The target was a looped-hinge helix DNA binding domain-containing protein of the AbrB family, from Bacillaceae.

Target sequence: MEQYKCKELNKSGIVILPKKWRDRFALKPGNLVDLEYDNSAIVIKKHMHETKNNSRVINEEGSVLLPMELRNLMGLTPQDEFCLYIDEDNERFIVKAN

Starting binder sequence: NNFGISKKEIEKYIKEFEKAEKAGKKEKAYEVAQDFLIKGQKISIEDAKNMSYKDAAFEFKGYVKYWRQ

Predicted complex (target, then binder):
């Protein structure tokens, strides 16, 4: 698992998914991803089960809105720092508060 | 699949959105997409209001494509 980048959460609550890895994971704008809170992190992965998790659509710029529920669980608000990790072996993105 | 609204209501959102887009009524299409995202996808009102029309419409269309599978 590799740390990609840390940045401040903007007011829109989005996270940019780096094109290199979303291409490898076969994730394109318009696709659904599942988001879940696990072990103090938000896990983002390809949608596999329609109804069990928070789901969001990857926007045209390759960004995903972090559900308000999950941001609240993590204590993450605009201007707080988060780090994005790439879990290449499991084809998923991990978001942790810094 | 649990959108928090019925399949019948989802179909209504689809018809209203497509009708408004075809008619060039951008503001109406925006309102339809935002309402769906809030009620059907449980996006907070604040987050929905911060979305541009482009993003709201794109996300709505993504759900429609998924729902029709």

Every structure and binding outcome here was computed, and none was measured in an experiment.

## Step 1: A23S+E59Y

With A23S+E59Y, the binder was predicted to bind more weakly than the starting design, which remained the running best. Binder A23, in helix 1, had made no lasting target contact, while E59, in helix 4, had rested against target V57. The variant could not be placed reliably on the target. Tyrosine may have been too bulky beside that valine, though the substitutions were not tested separately.

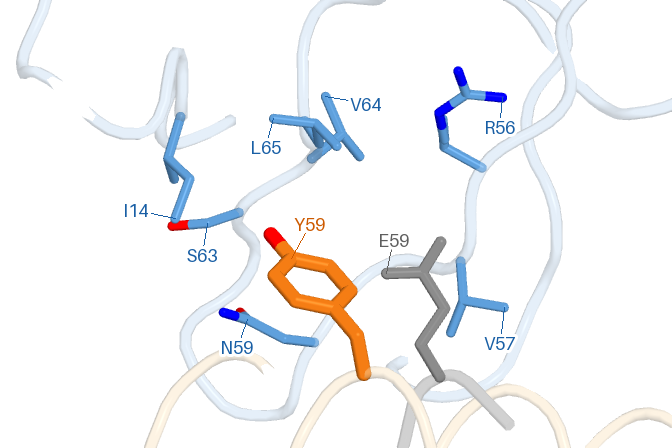
E59Y is shown near target R56, V57 and N59, with the old side chain gray, the new one orange and target residues blue. The close-ups each come from a single predicted structure, whose polar contacts are dashed; the description keeps to bonds found in a majority of the models.

## Step 2: N1H+I43K

N1H+I43K also weakened predicted binding. Binder N1 had no persistent partner, but I43, in a loop, had lain against target R56 and L65. Lysine there would replace a hydrophobic side chain with a positive charge next to an arginine. That was a plausible cause, although the variant's binding position was too uncertain to confirm it.

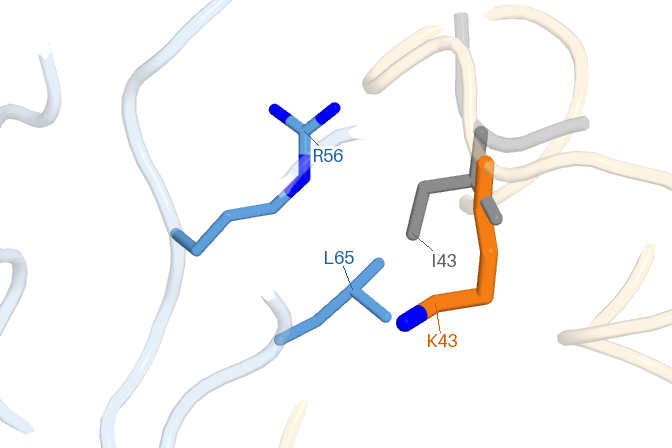
I43K is shown beside target R56 and L65.

## Step 3: N2G+D47Y

The N2G+D47Y variant was predicted to bind much more weakly, and no dependable complex emerged. Binder N2 had not engaged the target. D47, in helix 3, had touched target L65 and formed a salt bridge with target R71. Tyrosine could not supply that negative charge and needed more room, which made it the likelier culprit.

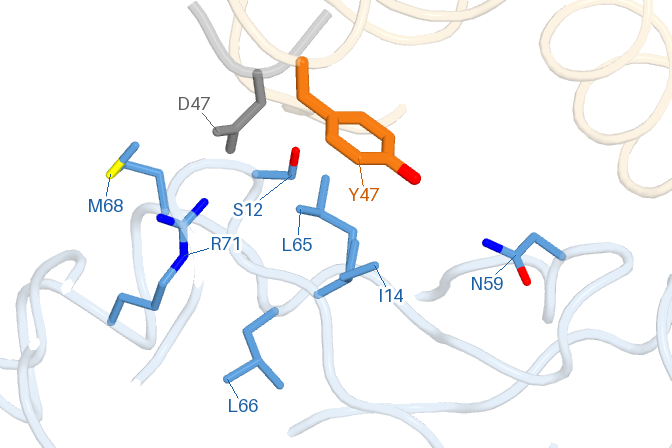
D47Y is shown near target L65, M68 and R71.

## Step 4: Q41R+E59D

Q41R+E59D left predicted binding about the same and was not kept. In binder helix 2, Q41 had only grazed target R56, whereas the arginine formed a hydrogen bond with the backbone of target S55. Binder D59, shorter than glutamate but still negative, stayed against target V57. The added hydrogen bond thus came with no net benefit in this pair.

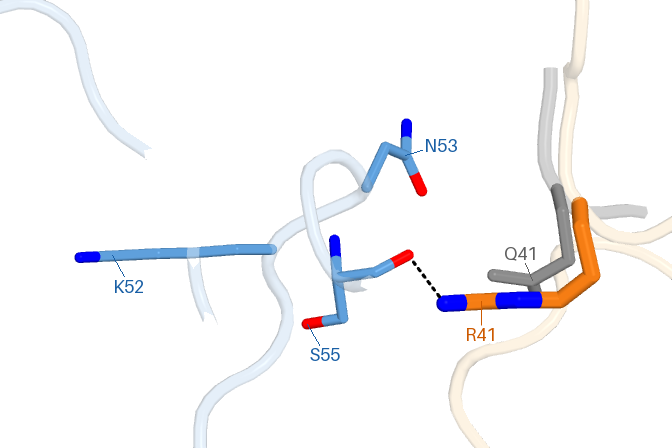
Q41R is shown near target K52, N53 and S55.

## Step 5: K42F+E46K

Predicted binding became far weaker with K42F+E46K. Binder K42, in the loop, had only brushed target R56, and E46, in helix 3, had been just within reach of target M68. Such light contacts did not explain the loss, and the variant's placement was uncertain. Removing one charge and reversing another might have disturbed this stretch of the binder.

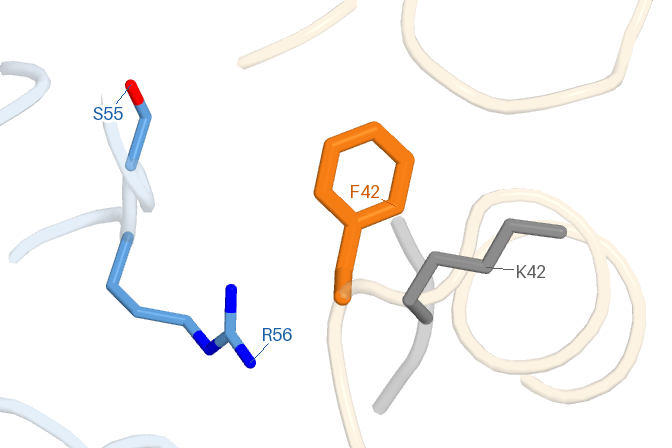
K42F is shown near target S55 and R56, with the variant laid onto the earlier design's pose.

## Step 6: D47Y+F58V

D47Y+F58V was expected to bind much more weakly, again without a trustworthy arrangement. Binder D47 once more gave up the charge that paired with target R71. F58, in helix 4, had spread across target P29, G30, V57, N59 and E60, a surface that valine was probably too small to cover. Since D47Y had already accompanied a large loss, the valine's share was unclear.

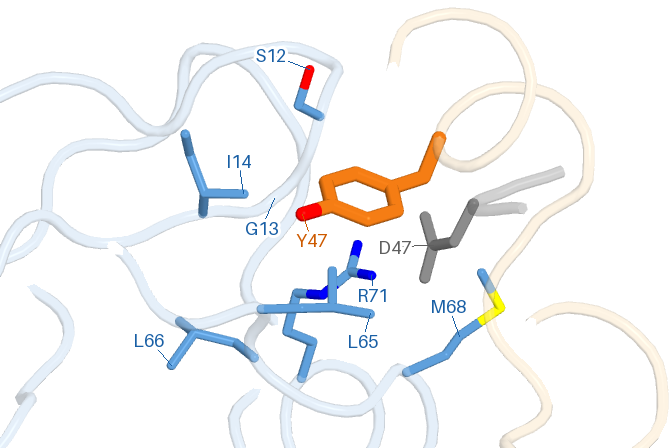
D47Y is shown among target I14, L65, M68 and R71.

## Step 7: Y63K+Y66M

For Y63K+Y66M, the prediction was weaker binding. Both tyrosines lay in binder helix 4. Y63 had leaned on target L32 and V57 and hydrogen-bonded to the backbone of target S55, while Y66 had met target L32 and H47. The new complex was poorly defined, but exchanging both rings for flexible chains, one of them charged, probably covered this largely hydrophobic patch less well.

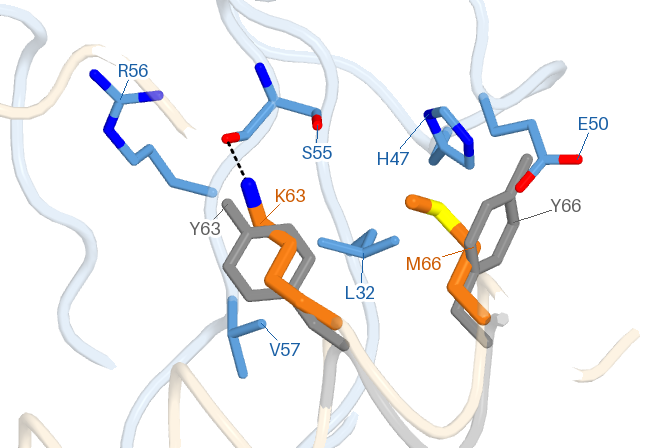
Y63K+Y66M is shown near target L32, H47, S55 and V57.

## Step 8: Q41A+Y66H

Q41A+Y66H was predicted to bind more tightly and became the running best. Binder A41 skimmed target R56, as the glutamine had. H66 preserved the tyrosine's contacts with target L32 and H47 and added a hydrogen bond to H47. Elsewhere, binder Y63 gained contact with target R56, and binder K54 stopped packing against target E60.

A smaller ring that could both pack and hydrogen-bond seemed well suited to this partly polar spot, though the alanine may also have contributed.

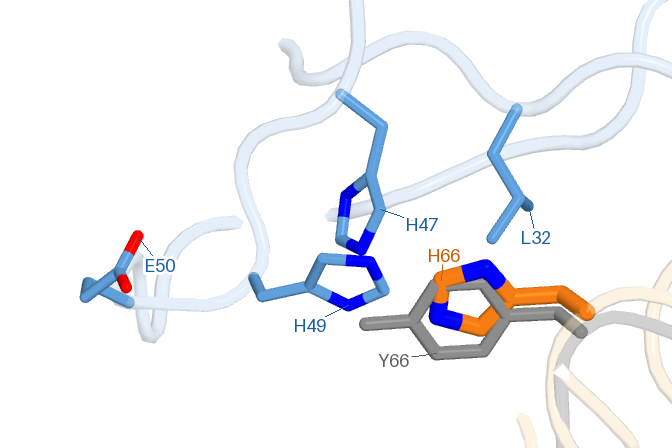
Y66H is shown near target L32, H47, H49 and E50.

## Step 9: K42R+K54E

Adding K42R+K54E made little difference to predicted binding, so the running best stood. Binder R42 went beyond the lysine's faint contact with target R56, making a backbone hydrogen bond to it and reaching target L32. In binder helix 4, K54 had formed salt bridges with target E60 and E61, and the like-charged E54 lost both. Gains may have offset losses, but the binder also sat differently, which complicated the comparison.

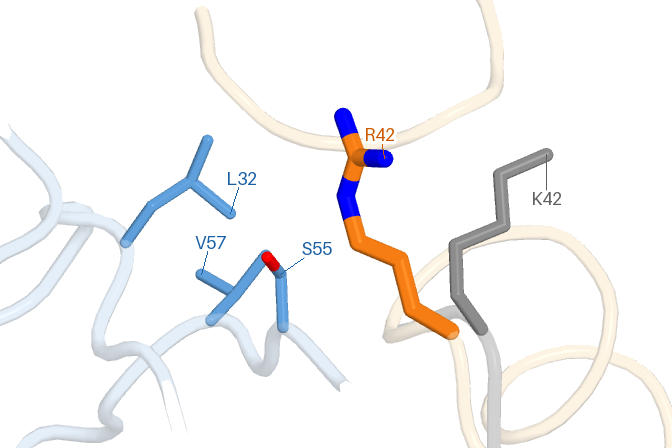
K42R is shown near target L32, S55 and V57, with the old binder laid onto the new pose.

## Step 10: K25D+S44H

K25D+S44H tightened predicted binding, and both substitutions were carried forward. Binder position 25, in a loop, had no stable target contact as either residue. At loop position 44, histidine lay against target M68 just as serine had, while binder E46 lost its contact with that methionine. The larger ring may have offered M68 a better surface, but the contacts alone did not account for the gain.

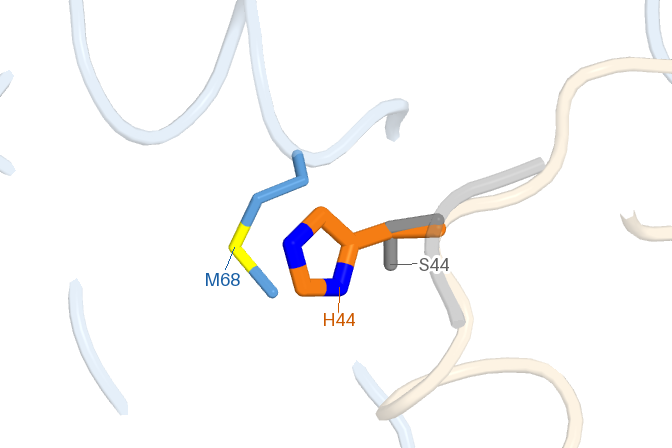
S44H is shown beside target M68.

## Step 11: H44R+F58M

H44R+F58M was predicted to bind far more weakly than the running best. Binder H44 had rested on target M68, and F58 on target P29, G30, N59 and E60. No reliable binding position was found for the variant. Both substitutions traded a flat ring for a flexible chain, and either could have loosened the fit.

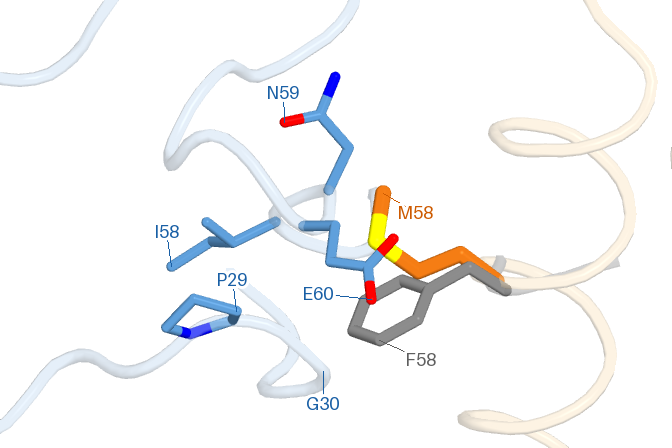
F58M is shown near target P29, G30, N59 and E60, with the variant laid onto the earlier design's pose.

## Step 12: G4L+I43Y

With G4L+I43Y, predicted binding was essentially unchanged, and the pair was set aside. Binder loop position 4 still did not engage the target, and Y43 retained the isoleucine's contacts with target R56 and L65. Binder D47 gained packing and a hydrogen bond to the backbone at target M68, and binder F58 reached target V57, while binder Y63 lost target R56. Position 43 apparently had room for an uncharged ring.

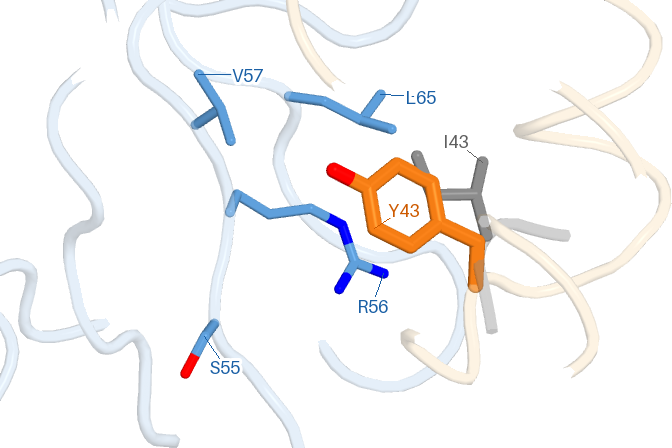
I43Y is shown near target S55, R56, V57 and L65.

## Step 13: A41V+Y63F

A41V+Y63F was likewise predicted to bind about as tightly, leaving the running best in place. Binder V41 lightly touched target S55 as well as R56. F63 lacked the hydroxyl that had bonded to the backbone of target S55, but it nestled against that residue and kept target L32, R56 and V57.

Binder K54 and F58 gained packing on target E60 and V57, respectively, and binder E59 hydrogen-bonded to the V57 backbone. The ring at 63 seemed to matter more than its hydroxyl, although these gains could have masked a cost.

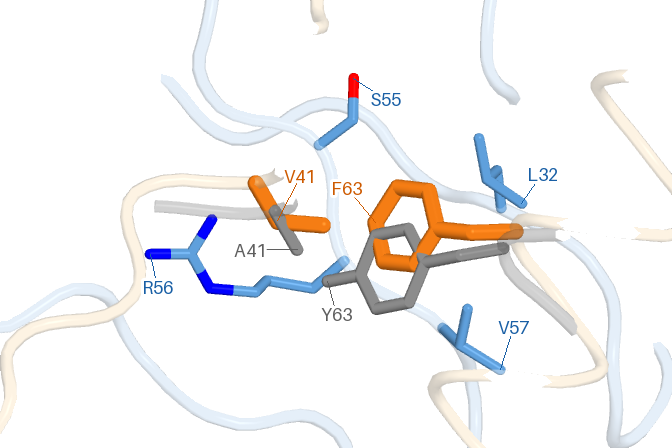
Y63F+A41V is shown near target L32, S55, R56 and V57.

## Step 14: F3M+D47E

F3M+D47E brought a large drop in predicted binding. Binder loop position 3 made no lasting contact before or after. E47 kept target L65, added target P67 and M68, and hydrogen-bonded to the M68 backbone, but its salt bridge went to target R56 instead of R71. Binder I43 lost target L65 and binder Y63 lost target R56, while binder F58 and E59 gained packing and a backbone hydrogen bond, respectively, at target V57.

The longer acid seemed to redirect the charge pairing and unsettle its neighbours, which the new contacts did not make up for.

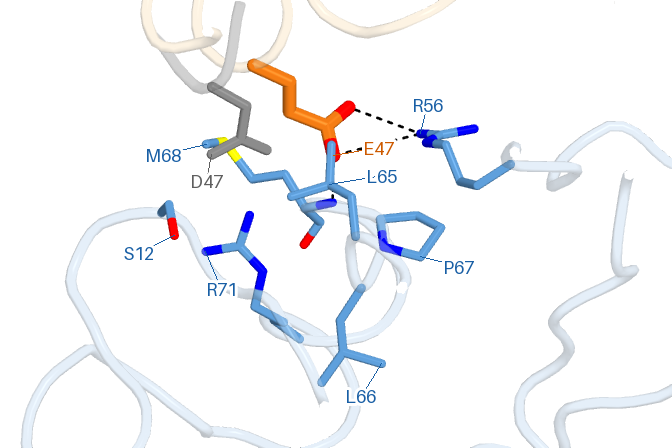
D47E is shown near target R56, L65, P67, M68 and R71.

## Step 15: I5L+E59T

The I5L+E59T variant was predicted to bind much more tightly and took over as the running best. Binder loop position 5 remained without a regular target partner. T59 sat against target V57, as glutamate had, and binder K54 lost its salt bridge to target E61.

These contacts did not explain so large a gain. Compact, uncharged threonine may have suited the valine better than either acid or the bulky tyrosine, though an indirect effect of I5L could not be excluded.

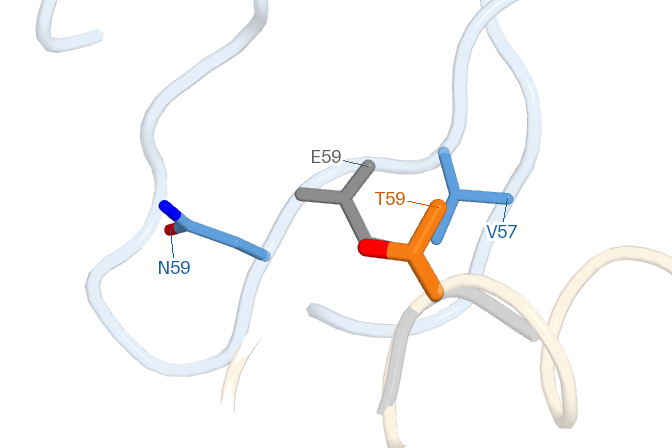
E59T is shown beside target V57 and N59.

## Step 16: I43F+Y63D

Much weaker binding was predicted for I43F+Y63D. Binder F43 held on to target R56 and L65. D63, however, hardly reached target L32 and V57 and lost the hydrogen bond to the target S55 backbone. Binder D47 gained packing and a backbone hydrogen bond at target M68, and binder K54 regained its bridge to target E61. Because a ring at 43 had been tolerated earlier, the short, charged aspartate beside a hydrophobic patch was the more likely cause.

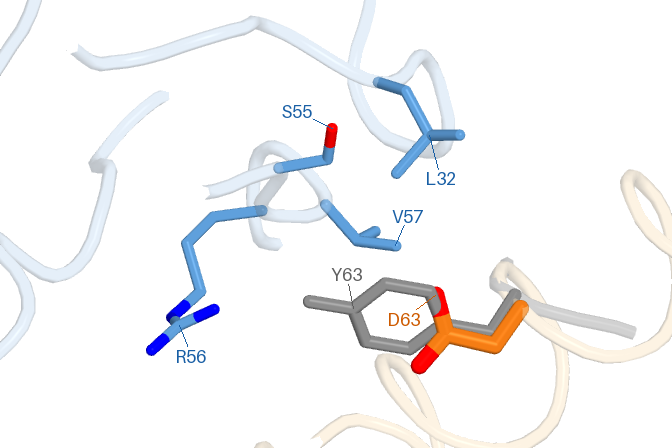
Y63D is shown near target L32, S55, R56 and V57.

## Step 17: D55E+F58Y

D55E+F58Y was predicted to bind more weakly and was not retained. In binder helix 4, D55 had sat close to the like-charged target E61, whereas E55 had no consistent contact. Y58 kept the phenylalanine's contacts with target P29, G30, N59 and E60 and added a hydrogen bond to the G30 backbone. Both changes looked helpful, so the contacts left the loss unexplained. Stripping water from the hydroxyl may have cost more than the bond returned.

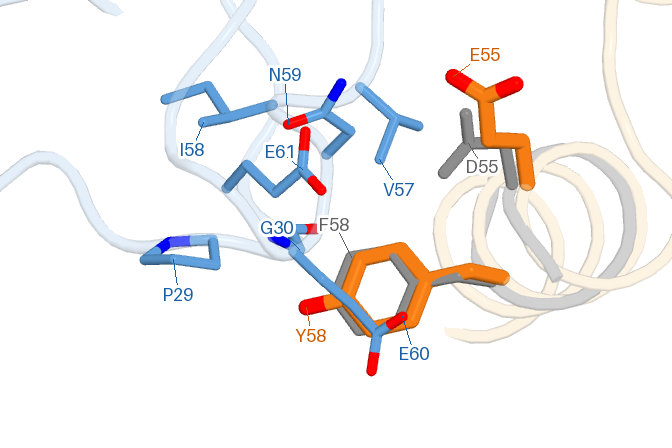
F58Y+D55E is shown near target P29, G30, N59, E60 and E61.

## What the predictions favored

The best design overall came from step 15 and carried I5L+K25D+Q41A+S44H+E59T+Y66H. It was predicted to bind much more tightly than the start, with a confidently modelled interface.

Final binder sequence: NNFGLSKKEIEKYIKEFEKAEKAGDKEKAYEVAQDFLIKGAKIHIEDAKNMSYKDAAFTFKGYVKHWRQ

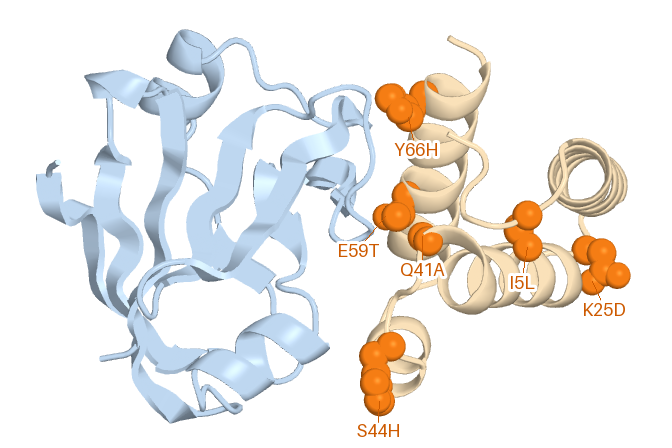
The final complex is shown with the target pale blue, the binder pale orange and side chains that differ from the start as orange spheres.

Substitutions always came in pairs, so the preferences at single positions remained inferences. Along binder helix 4, the predictions favored phenylalanine at 58 over target P29 and G30, small, uncharged threonine at 59 against target V57, and an aromatic ring at 63 on target L32 and V57. Histidine suited 66, where it could hydrogen-bond to target H47. Binder K54 paired with target E60, though it appeared less essential.

On the rest of the binder's contact surface, they favored aspartate at 47 for target R71, isoleucine or an uncharged ring at 43 against target R56 and L65, and histidine at 44 beside target M68. Alanine sufficed at 41, where it ended with a backbone hydrogen bond to target R56.

The changes to avoid, by these predictions, were lengthening or replacing the acid at binder 47, exchanging F58, putting a bulky ring at 59, introducing charge at 43 or 63, and combining K42F with E46K. Extra hydrogen bonds alone did not reliably tighten predicted binding, and the favored designs kept their rings on the target's hydrophobic patches and the short acid paired with target R71.